Substitutions in a minibinder against a HicB-like antitoxin

The target was a HicB-like antitoxin domain-containing protein from the Parcubacteria group.

Target sequence: MISFPSIKLTVNFIKDRKQVVAYSPALDISTVGKSEKHAKKRFQELVHIFLKDISERNVVAEVLTELGWRKITAPNRKSTWMPPDVHSINLKIPMVA

Starting binder: MITKKELKEEAEKLASKTTDIKTRAKLLQLIVELSEGEDEPATDDQIDFYNEIVRAFLKSLSQ

Co-folded model of the target and the binder:
């Protein structure tokens, strides 16, 4: 049994014609579904499989560090992974005629 | 005609040969998408995505 502590993960949902894409900037993975609910379900499955895969291959630190995560270790030697900081800005984009 | 099950099996075979993190992530993404309706034909988009992954895998072998 392989498990990770619960973490909050930002997931972007993008409508693309008649389907919805779920994307995680923190993990750089995506999937697609017929609706937001379906895409969320598939995305949860993908995240589980992705994390299981890197854990079983003993490359969690290598992969998460490359993705910009930080490992936080408490004095009692408990540790956790913090996702990279993500923020947005508003830009005015000229419309072309 | 290739079914979703058959394409999933090919993706799983390639995943067993691949150590590159980004390539494995793409294969896992495809495998999840192919895990519903396995007897249905794979879509052209799914086949194209797999072929893109194969091209990336083959490029990694030339280094």
């Amino acid at each position: 049994m392989i498990s990770f502590p619960s973490i909050k993960l930002t997931v972007n949902f993008i409508k693309d014609r008649k389907q919805v894409v779920a994307y995680s900037p923190a993990l750089d993975i995506s999937t697609v579904g017929k609706s937001e609910k379906h895409a969320k379900k598939r995305f949860q499955e993908l995240v589980h499989i992705f994390l299981k895969d890197i854990s079983e291959r003993n490359v969690v630190a290598e992969v998460l560090t490359e993705l910009g995560w930080r490992k936080i270790t408490a004095p009692n030697r408990k540790s956790t992974w913090m996702p990279p900081d993500v923020h947005s800005i508003n830009l005015k984009i000229p419309m072309v005629a | 005609m290739i079914t979703k099950k058959e394409l999933k099996e090919e993706a799983e075979k390639l995943a067993s040969k691949t150590t590159d993190i980004k390539t494995r992530a793409k294969l896992l993404q495809l495998i999840v998408e192919l895990s519903e309706g396995e007897d249905e034909p794979a879509t052209d988009d799914q086949i194209d995505f797999y072929n893109e992954i194969v091209r990336a895998f083959l490029k990694s072998l030339s280094q």

Every structure and outcome below is a computed prediction, not a laboratory measurement.

Trial 1 was A25V, and predicted binding to the target was preserved. In the binder's second helix, Ala25 rested on target Phe50; valine kept that contact and also reached target Ile29. There seemed to be room for a larger nonpolar group but no benefit, so the starting sequence remained the working design.

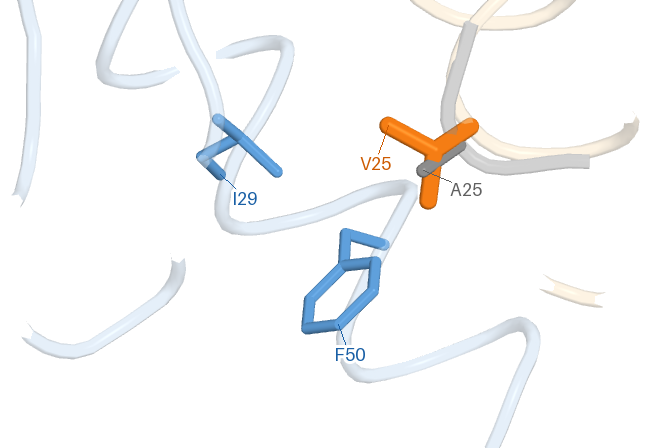
A25V beside target Ile29 and Phe50, with the old side chain gray, the new one orange and target residues blue. The close-ups each come from a single predicted structure, whose polar contacts are dashed; the discussion ignores those that don't recur across predictions.

In trial 2, the E36K variant was predicted to engage the target about as strongly as the working design. Binder Glu36, in a loop, had hydrogen-bonded to target His38 and formed a salt bridge with Arg42. Lysine lost both and lay near the target's like-charged Lys41, but the binder adopted a different pose, which may have offset the loss. Glu36 stayed.

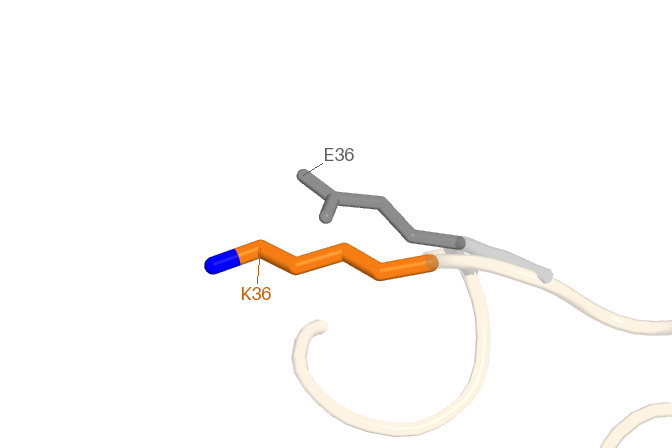
E36K, with the old binder laid onto the new pose and no target residue close enough to draw.

In trial 3, the complex with I21F+L28D was predicted to bind less tightly than the working design. In the binder's second helix, Ile21 had touched target Val63, and Leu28 had lain against Ile49 and Asp53. The variant could not be placed reliably. A carboxylate beside Asp53 would plausibly be repelled, though the phenylalanine may also have contributed. Neither was kept.

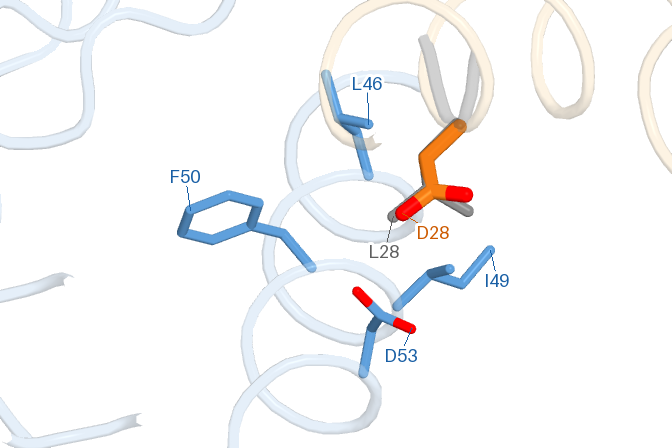
L28D laid onto the earlier pose, with target Leu46, Ile49, Phe50 and Asp53.

Trial 4 was T19W+L28V, which impaired predicted binding. Binder Thr19, in a loop, had only grazed target Arg57, and the variant found no dependable pose. Valine may have been too short to replace leucine against target Ile49, or tryptophan too bulky. Both were dropped.

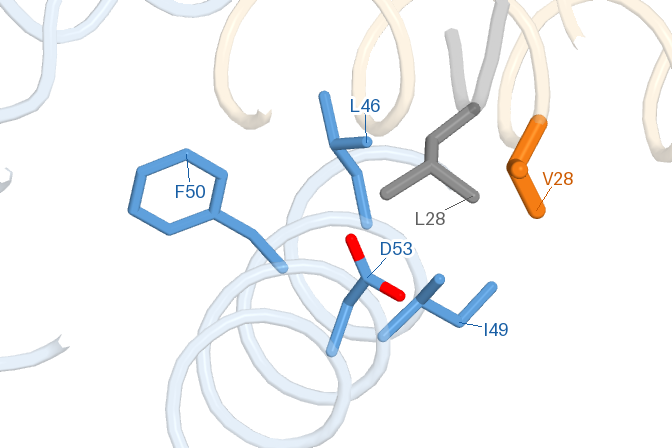
L28V with target Leu46, Ile49, Phe50 and Asp53.

In trial 5, the T19D+L28F+S62K variant engaged the target more strongly in the model. Binder Asp19 formed a salt bridge with target Arg57, while Phe28 kept leucine's contacts and added target Phe50. Position 62 made no lasting contact before or after. Charge pairing and broader nonpolar packing were both plausible causes, but neither was isolated. This became the working design.

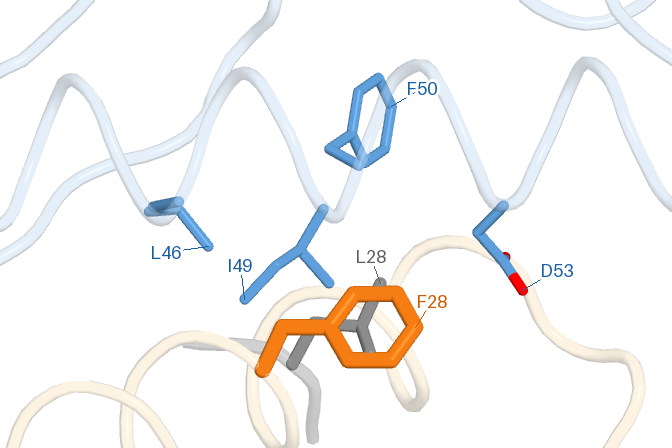
L28F with target Leu46, Ile49, Phe50 and Asp53.

In trial 6, the complex with R24E was predicted to bind far less tightly. Arg24, in the binder's second helix, had formed a salt bridge with target Asp53 and lain against Arg57 despite their like charges. Glutamate left no reliable pose, probably because attraction to Asp53 became repulsion. Arg24 stayed.

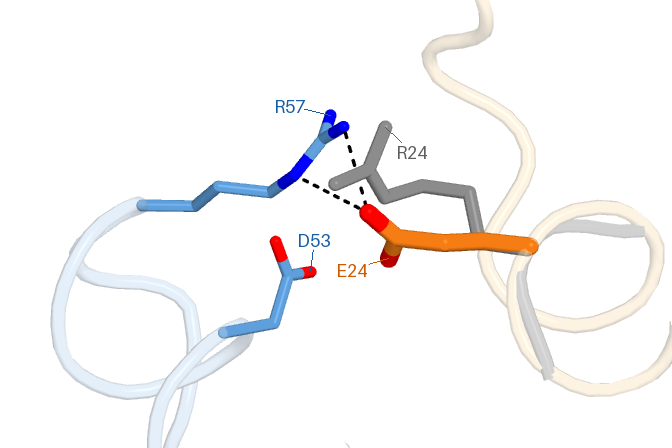
R24E with target Asp53 and Arg57.

Trial 7 was E38P, and predicted binding improved. Neither residue at this binder loop position held a contact with the target. Nearby, binder Glu36 settled against target Arg42 and came close to the like-charged Glu45, while binder Glu33 lost a backbone hydrogen bond to Arg42. Proline may have stiffened the loop around Glu36. It entered the working design.

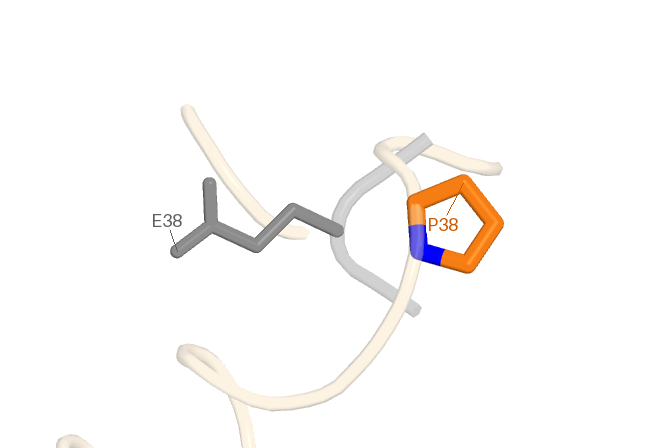
E38P, with no target residue close enough to draw.

In trial 8, the N51K variant was predicted to engage the target more strongly. Position 51, in the binder's third helix, had no stable target contact with either side chain, and binder Glu36 stopped packing against target His38. The contacts did not explain the gain. Lys51 was carried forward.

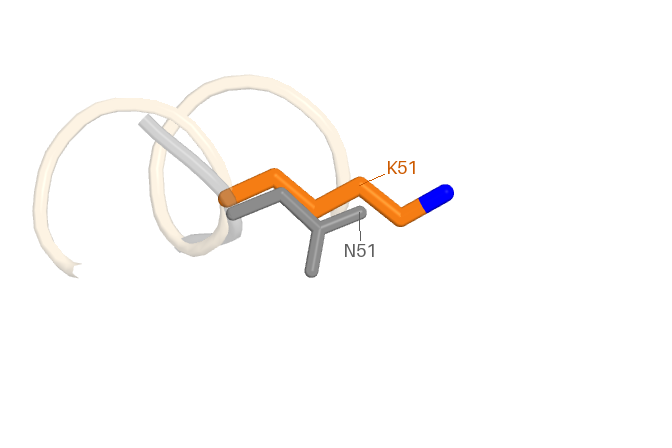
N51K, with no target residue within drawing range.

In trial 9, the modelled complex with E33P bound less tightly. Proline touched target Arg42 as glutamate had, but binder Gln29 left target Ser30 and Thr31 for Ile29, and binder Val32 lost target Glu45. Binder Ile21 gained target Ile54 and Val59. Proline lacks a backbone amide hydrogen and may have distorted the second helix, so shifting these contacts. It was discarded.

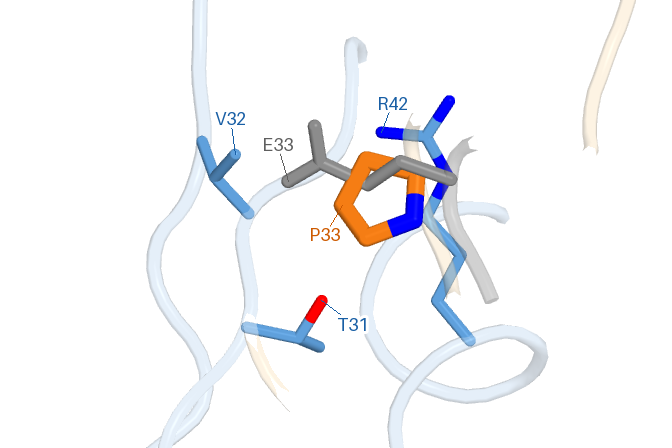
E33P with target Thr31, Val32 and Arg42.

Trial 10 was D48A, under which predicted binding was preserved. Neither side chain at this position in the binder's third helix kept contact with the target, so the charge appeared dispensable. The working design was unchanged.

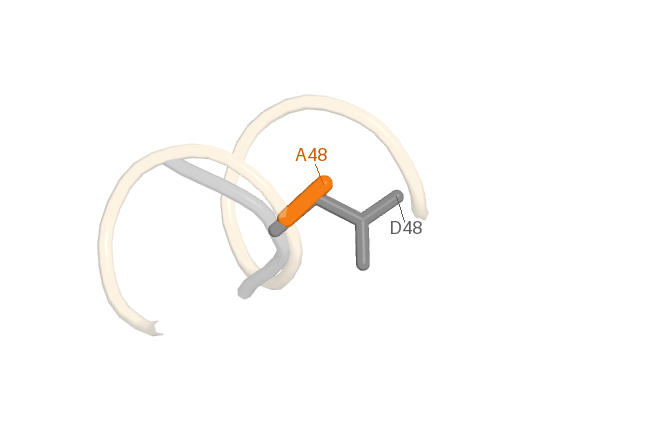
D48A, with no target residue near enough to show.

In trial 11, the Q29K+V32M+E33T variant was predicted to engage the target far less strongly. Binder Gln29 had lain on the target strand at Ser30 and Thr31, binder Val32 against target Arg42, Glu45 and Leu46, and binder Glu33 against Arg42. No trustworthy pose remained. Methionine may have crowded the site, or the more positive surface may have suited Arg42 poorly; the effects could not be separated. None was kept.

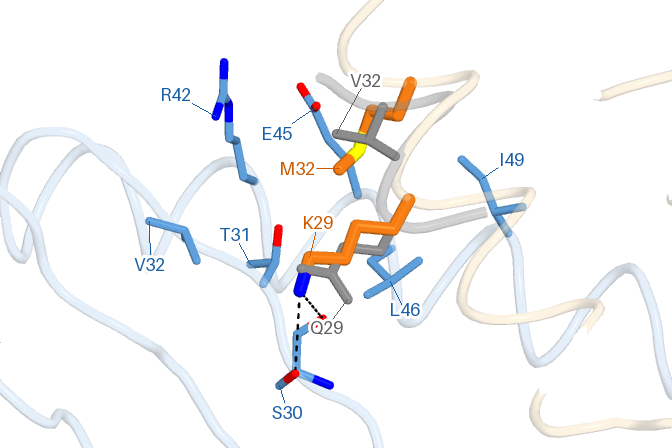
V32M and Q29K with target residues including Ser30, Thr31, Arg42, Glu45 and Leu46.

In trial 12, the complex with D19V+R24K was predicted to bind far less tightly. Binder Lys24 reproduced arginine's contacts, including the salt bridge to target Asp53, whereas Val19 gave up the bridge to target Arg57 and scarcely reached it. That lost charge pair was the likelier cause, although lysine may also have been a poorer fit. Both were set aside.

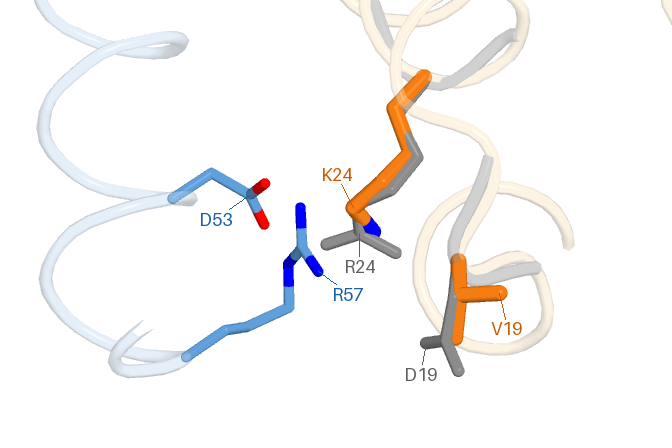
R24K and D19V with target Asp53 and Arg57.

Trial 13 was Q29M+E36R, which greatly impaired predicted binding and left the pose uncertain. Methionine removed the binder's polar amide beside target Ser30 and Thr31, and arginine replaced the acidic partner of target His38 and Arg42. Repulsion was plausible, but lysine at 36 had been tolerated in another pose, so charge reversal alone was not an established cause. Neither was retained.

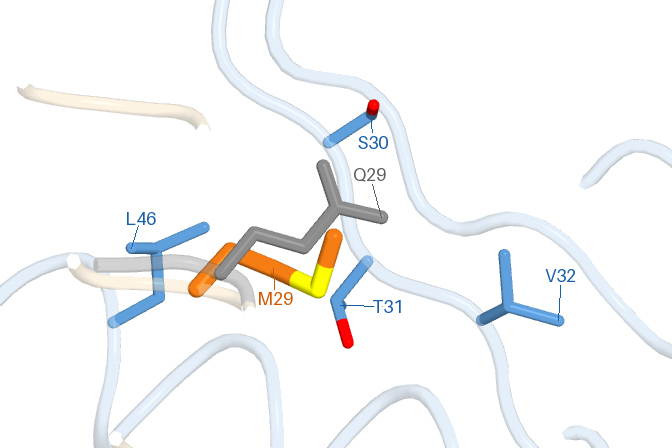
Q29M laid onto the earlier pose, with target Ser30, Thr31, Val32 and Leu46.

In trial 14, the M1S+T23V variant engaged the target more strongly in the prediction. Neither the binder's first residue nor position 23 in its second helix held a target contact, before or after. Binder Glu36 regained its packing against target His38, but the contacts offered little further explanation. Both substitutions joined the working design.

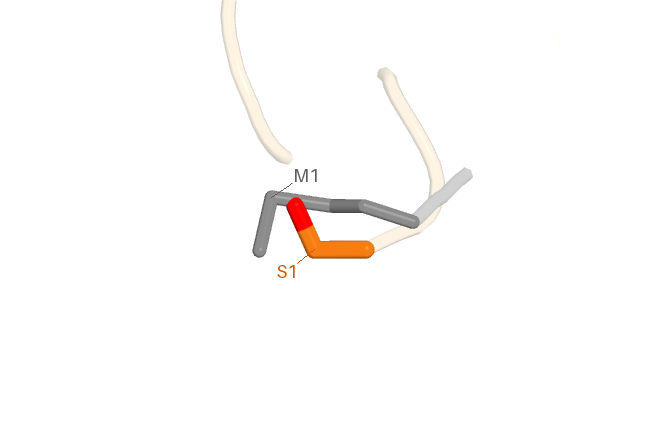
M1S, with no target residue close enough to draw.

In trial 15, the complex with A25D was predicted to bind far less tightly. Like valine earlier, aspartate reached target Ile29 as well as Phe50, while binder Phe28 lost its contact with Phe50. Burying a charge against nonpolar residues probably cost more than new hydrogen bonds elsewhere returned. Ala25 stayed.

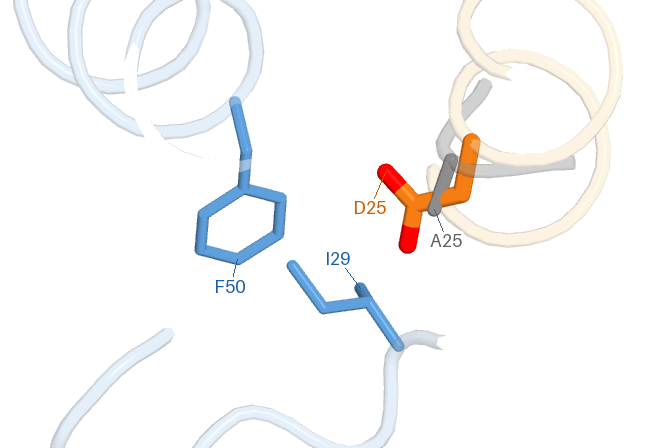
A25D with target Ile29 and Phe50.

Trial 16 was E36Q, and predicted binding was greatly impaired. The binder's glutamine kept the hydrogen bond to target His38 but lost the salt bridge to Arg42 and the packing against both. This suggested that the charge mattered in this pose, which the lysine variant had abandoned. Glu36 was retained.

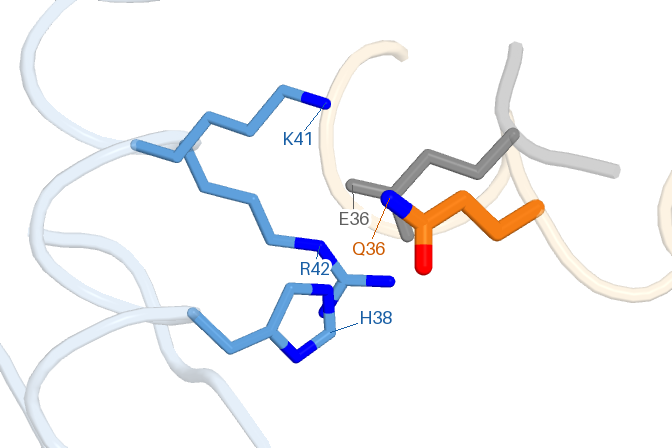
E36Q with target His38, Lys41 and Arg42.

In trial 17, the I21L variant was predicted to engage the target less strongly. Leucine touched target Phe50 and Val63 just as isoleucine had, though binder Gln29 lost target Ser30. The different branching may have shifted the helix, but the contacts gave no clear reason. Ile21 stayed.

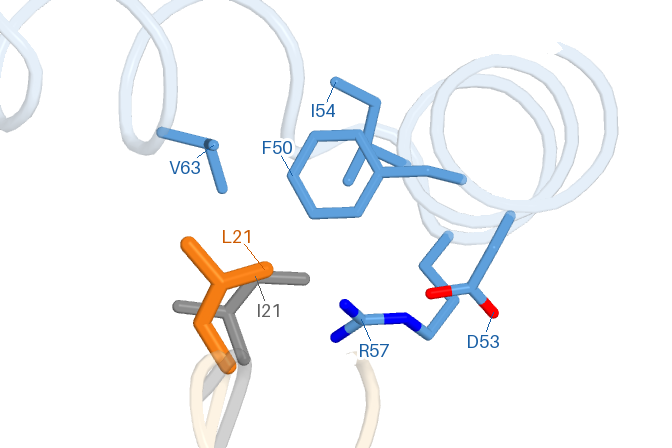
I21L with target Phe50, Asp53, Ile54, Arg57 and Val63.

The best design overall came from trial 14 and carried M1S+T19D+T23V+L28F+E38P+N51K+S62K. Its interface was confidently modelled, and its predicted binding was far better than that of the starting binder.

Final binder: SITKKELKEEAEKLASKTDDIKVRAKLFQLIVELSEGPDEPATDDQIDFYKEIVRAFLKSLKQ

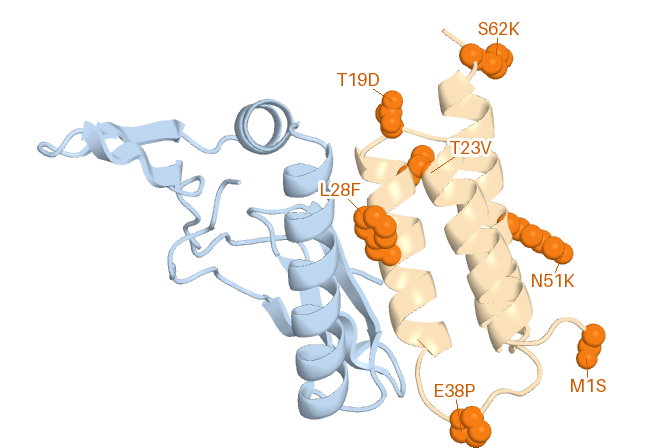
The final complex, with the target pale blue, the binder pale orange and side chains that differ from the start as orange spheres.

Against this target, the predictions favored one binder helix with a nonpolar center and matched charges toward its ends. The center used isoleucine at 21 against target Phe50 and Val63, a small nonpolar residue at 25 against Phe50, and phenylalanine at 28 across Ile49 and Phe50. At one end, binder Asp19 and Arg24 paired with target Arg57 and Asp53; at the other, binder Glu36 met target His38 and Arg42. Binder Gln29 and Val32 filled the stretch between, though they, like positions 19 and 28, were only changed in combination.

The predictions disfavored acidic residues at 24 or 25, proline at 33, a neutral amide at 36 and even leucine at 21. They also favored some substitutions that made no direct contact, including Pro38 and Lys51, for reasons that remained uncertain.